The surface this nanobody covers on the Streptococcus PTS system transporter subunit IIA combines helices, strands and loops. It offers hydrophobic side chains, charged groups and exposed backbone.

Target sequence: MKNDDVGIYLEQPLTDKKSALKFLYDNCNIKDHISHNFFLENLEKREKQGSIEIAEGVILPHFEHEALTRTKIIIIRPLESIKNWSSTISKVDLVIALLYKAGDSLNEIKMLMKMLAKDSVIESLKNEEIEIVNQIIRSKLCK

Starting nanobody: QVQLVESGGGLVQPGRSLRLSCAASGYTISGAIMAWYRQAPGKQRELVASIDFLGTTVYADSVKGRFTISRDNGKNTVYLQMNSLKPEDTAVYYCNVKGGGYWGQGTQVTVSS

All structures and binding effects here are predictions from modelled interfaces, not measurements. Residues are numbered sequentially along each chain, without an antibody numbering scheme. Each candidate is compared with the baseline, the best design so far.

## Position 99

G99Q replaces a CDR3 glycine that only grazes target residues E53 to E56. The candidate is expected to be a much stronger binder and becomes the baseline. Q99 rests against target S51 and I52, and the pose shifts. Binder Y27, T28 and G31 gain hydrogen bonds to target R46, Q49 and H62, respectively, while some packing elsewhere is lost. The glutamine probably helps by seating CDR1 better.

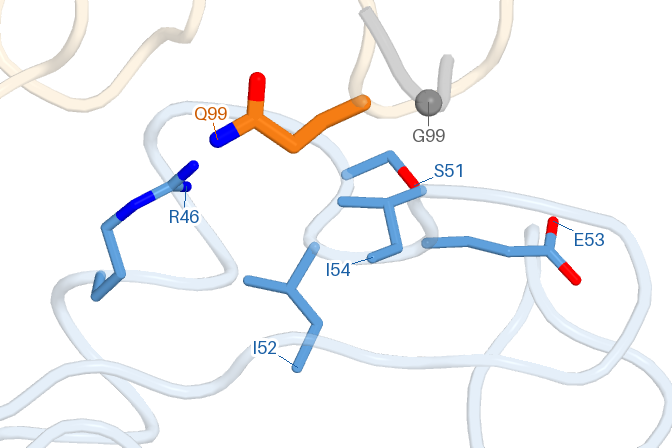
G99Q near target S51 and I52, with the old binder laid onto the new pose (old side chain gray, new orange, target blue). These views use one predicted model apiece and draw its polar contacts as dashes; the text counts only contacts that most of the models share.

## Position 54

L54R alters a CDR2 leucine lying against target Y100, L106 and I109. The mutation is computed to be highly unfavorable. No reliable pose emerges, plausibly because this hydrophobic patch cannot accommodate a charge.

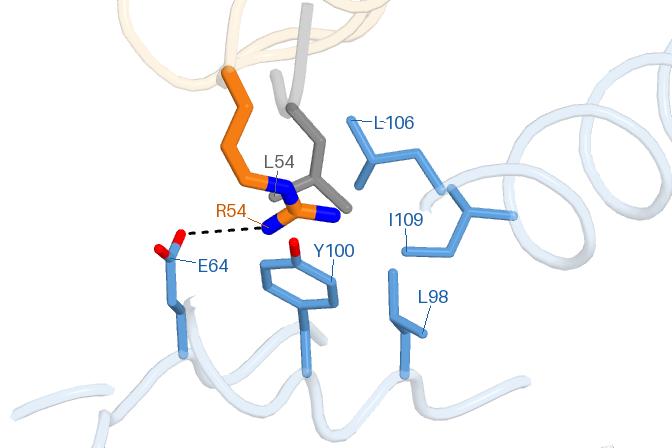
L54R beside target Y100, L106 and I109.

## Positions 53 and 58

F53Y and V58I come together in CDR2, where F53 contacts target L60, H62, L98 and M113, and V58 meets target K110 and K114. A far weaker binder is expected, and its placement is uncertain. Burying a hydroxyl may be costly, but the mutations are not separated.

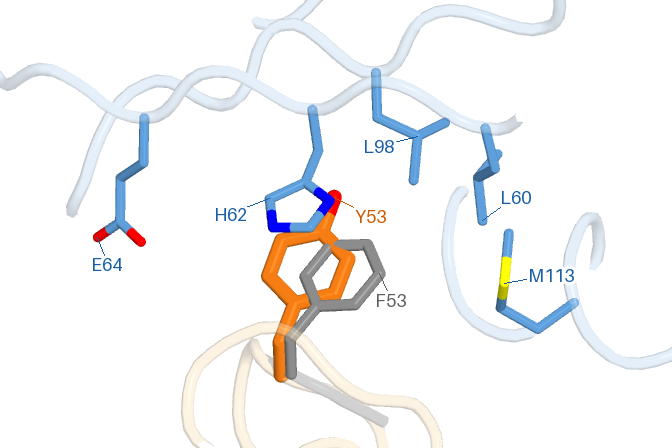
F53Y among target L60, H62, L98 and M113.

## Position 98

In CDR3, K98I replaces a lysine that lies along target I54 and hydrogen-bonds to the target's L116 backbone. This is computed to be strongly unfavorable, with no dependable pose. Isoleucine is shorter and has no side-chain donor, which likely explains the loss.

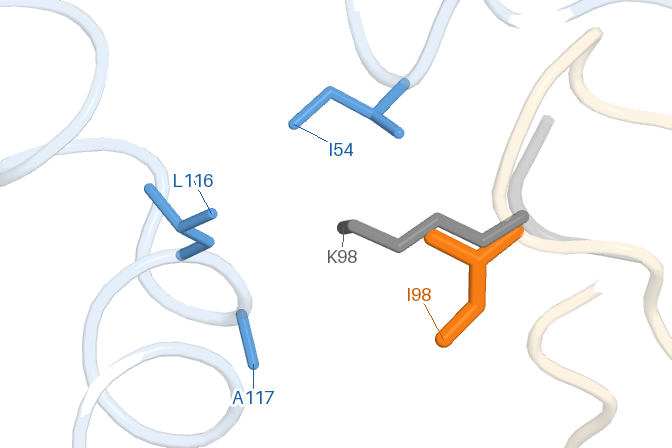
K98I near target I54 and L116, laid onto the earlier pose.

## Positions 98 and 99

K98R changes the same lysine, while Q99Y replaces the glutamine against target S51 and I52. The candidate is expected to bind much more weakly and cannot be placed with confidence. Arginine remains a donor, so the bulky tyrosine is the likelier cause.

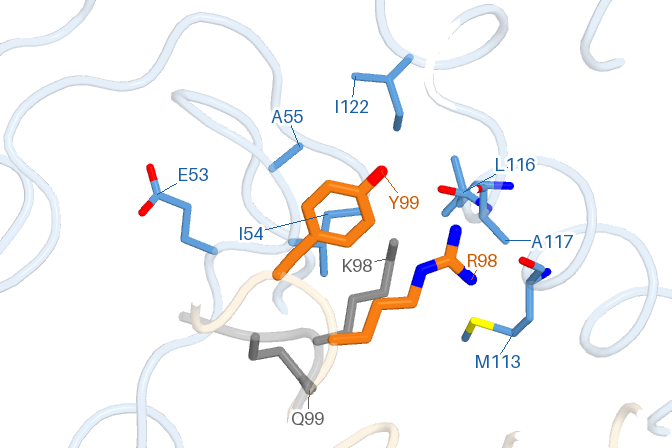
K98R and Q99Y near target E53, I54 and L116, laid onto the earlier pose.

## Positions 31 and 53

G31Q alters a CDR1 glycine whose backbone bonds to target R46 and H62, and F53Y again changes the ring beside target L60. Together they are computed to be very unfavorable. Q31 still bonds to both partners and touches target Q49, but Y53 retains only target H62, and binder L54 leaves target Y100. Lost hydrophobic packing probably outweighs the gains elsewhere, which include a salt bridge from binder K98 to target D119.

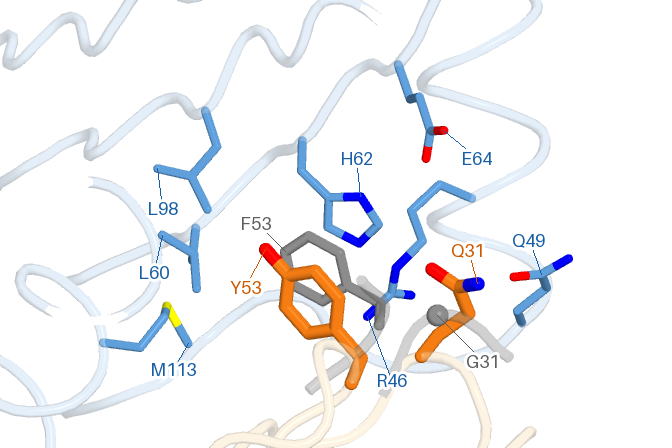
G31Q and F53Y with target R46, Q49, L60 and H62.

## Positions 28 and 56

T28V and T56S replace threonines touching target Q49 and K110, respectively. Predicted binding is essentially unchanged, and the baseline stays. Both contacts persist, although binder G31 loses its bond to target H62. Position 28 hydrogen-bonds through its backbone, so its hydroxyl appears dispensable.

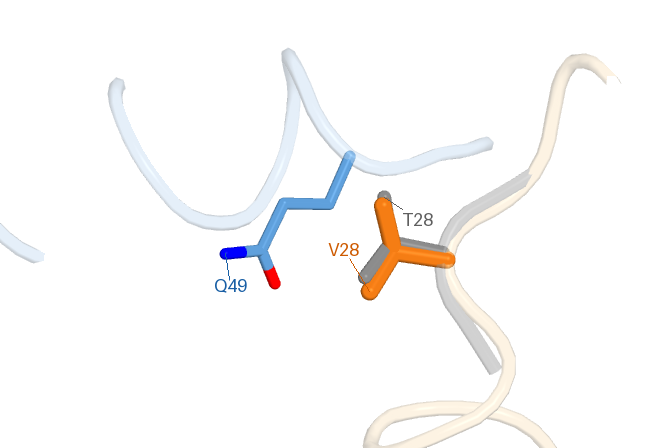
T28V beside target Q49.

## Positions 31 and 57

G31D changes the glycine bonded to target R46 and H62, and T57A a CDR2 residue that brushes target K110. The result is expected to be a much weaker binder. D31 keeps R46 but not H62, binder T28 loses target Q49, and binder L54 loses target Y100. A side chain at 31 may displace CDR1, though T57A could contribute.

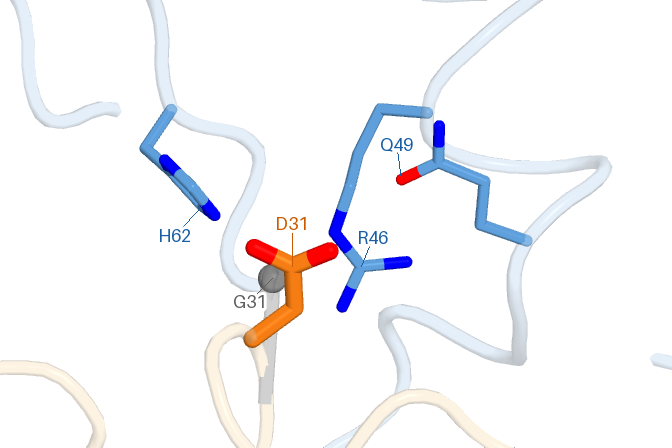
G31D with target R46, Q49 and H62.

## Positions 27 and 56

Y27D removes a CDR1 ring that covers target G50 and S51 and hydrogen-bonds to target R46 and the S51 backbone. T56Q accompanies it, beside target K110. The pair is computed to be severely unfavorable, leaving no trustworthy pose. Aspartate is probably too short to replace the tyrosine, although neither mutation is isolated.

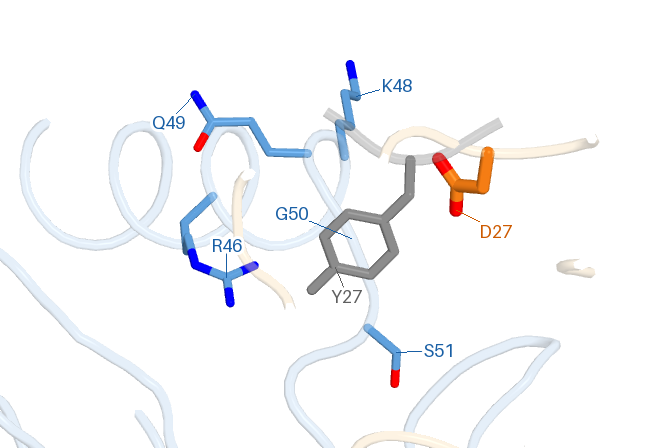
Y27D near target R46, G50 and S51.

## Positions 52 and 98

D52V alters a CDR2 residue in marginal contact with target I109 and M113, while K98V replaces the lysine bonded to target L116. Far weaker binding is expected, and no pose is convincing. As with isoleucine, losing the donor at 98 may be sufficient.

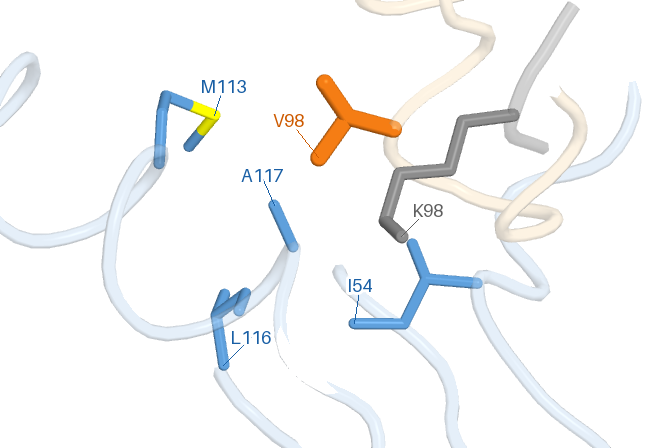
K98V near target I54 and L116.

## Positions 98 and 100

K98R, at the contact with target I54 and L116, is paired with G100L, at a glycine bonded backbone to backbone with target E53. This combination is computed to be highly unfavorable and yields no settled pose. Leucine may disrupt a backbone approach that glycine permits.

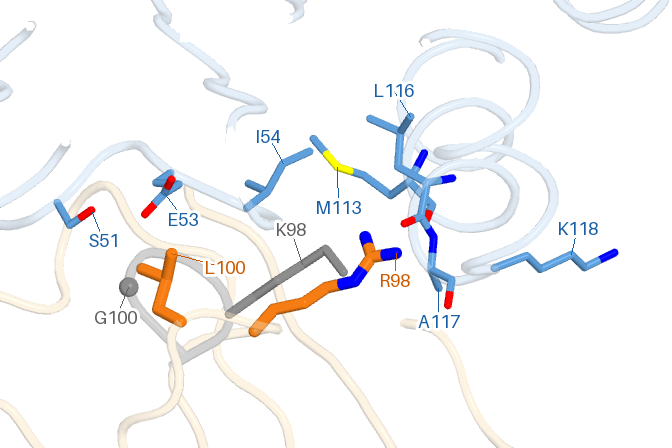
K98R and G100L near target E53, I54 and L116, laid onto the earlier pose.

## Positions 98 and 102

K98R now comes with Y102F, at a CDR3 tyrosine that hardly reaches target S51. This candidate is expected to be a stronger binder and becomes the baseline. R98 hydrogen-bonds to the backbones of both target I54 and L116, while F102 has no consistent contact. The guanidinium's extra donors offer a plausible explanation, though Y102F may contribute. Arginine's earlier setbacks thus probably reflect its partner mutations.

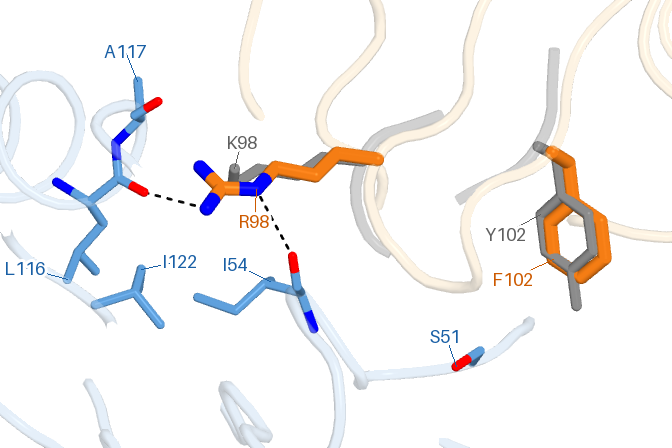
K98R and Y102F with target S51, I54 and L116.

## Position 27

Y27W replaces the tyrosine hydrogen-bonded to target R46 and S51. The mutation is computed to be unfavorable. W27 lies across target R46, Q49, G50 and S51 but makes neither bond, suggesting that broader packing cannot replace the hydroxyl.

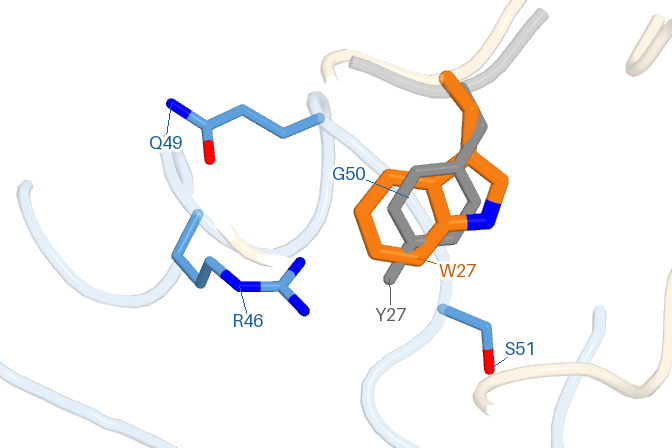
Y27W against target R46, Q49, G50 and S51.

## Positions 56 and 58

T56I and V58I change CDR2 residues resting on target K110 and K114, respectively. Stronger binding is expected, and both enter the baseline. I56 additionally reaches target L106 and I109, I58 adds target M113, and the binder's T57 backbone bonds to target K110. The isoleucines appear to cover the helix's hydrophobic face more fully. This also makes F53Y the likelier problem in its earlier pairing with V58I.

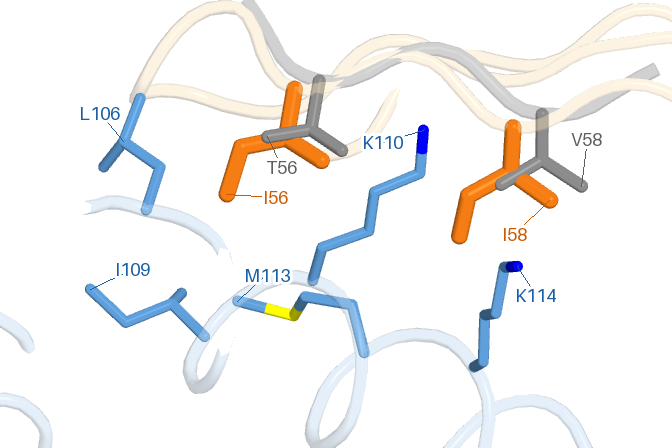
T56I and V58I along target L106, I109, K110, M113 and K114.

## Positions 58 and 99

I58V and Q99G restore starting residues at the contacts with target M113 and K114, and with target S51 and I52. The reversal is computed to be strongly unfavorable. V58 loses M113, G99 makes only glancing contact, and the CDR1 hydrogen bonds gained with G99Q disappear. This supports a role for Q99 in positioning CDR1.

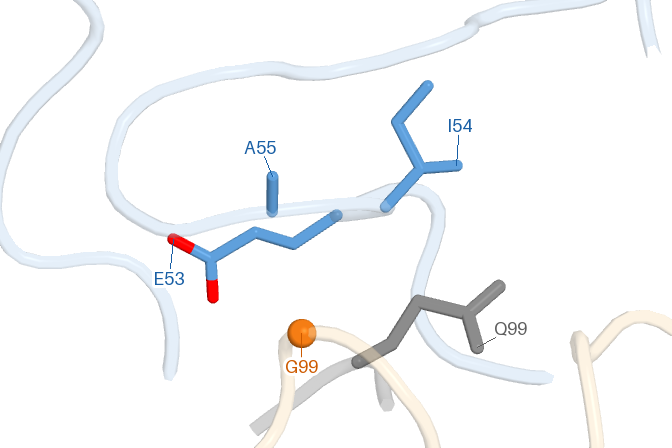
Q99G near target E53, I54 and A55, with the old binder laid onto the new pose.

## Positions 33 and 98

I33V shortens a CDR1 residue that skims target I54, L60 and M113, while R98K replaces the arginine bonded to the target's I54 and L116 backbones. A much weaker binder is expected. K98 makes neither bond, and binder I58 loses target M113. Lysine reached L116 in earlier designs, so I33V may share responsibility.

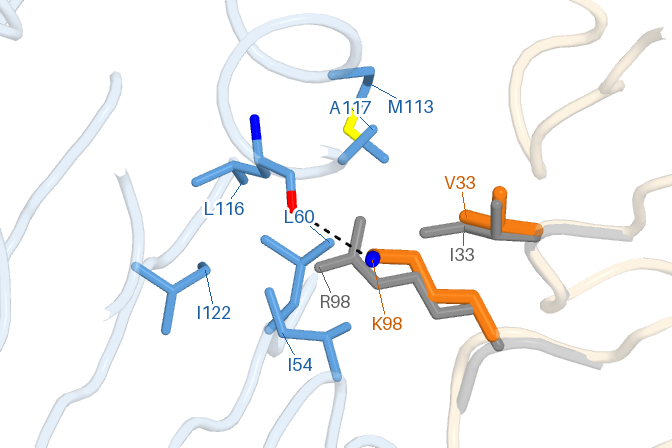
I33V and R98K with target I54, L60, M113 and L116.

## What the target favors

The best design carries T56I, V58I, K98R, G99Q and Y102F. It has a confidently modelled interface and is expected to be a much stronger binder than the starting nanobody.

Final nanobody: QVQLVESGGGLVQPGRSLRLSCAASGYTISGAIMAWYRQAPGKQRELVASIDFLGITIYADSVKGRFTISRDNGKNTVYLQMNSLKPEDTAVYYCNVRQGGFWGQGTQVTVSS

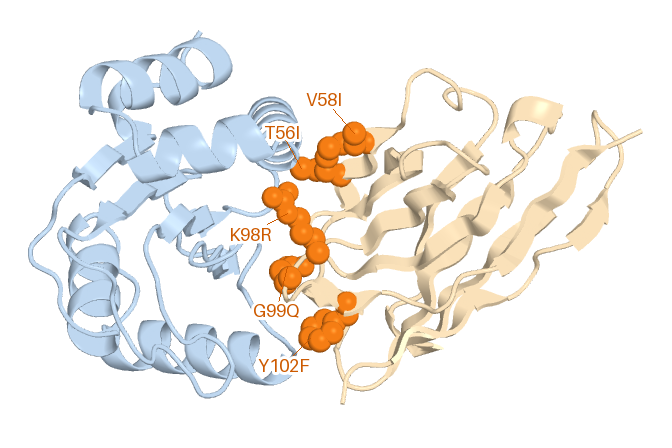
The final complex, with the target pale blue, the binder pale orange and the changed side chains as orange spheres.

The predictions favor hydrophobic CDR2 side chains: F53 against target L60, H62, L98 and M113, and L54, I56 and I58 along the patch from target Y100 to K114. In CDR3, they favor a long donor at 98, preferably arginine, for the target's backbone, and glutamine at 99 against target S51 and I52. In CDR1, tyrosine at 27 supplies both packing and hydrogen bonds around target R46 and S51, while position 28 tolerates valine.

They disfavor arginine at binder position 54, branched hydrophobic residues at 98 and tryptophan at 27. Tyrosine at 53 or 99, aspartate at 27 and replacement of glycines 31 and 100 also look best avoided, although that evidence comes only from paired mutations.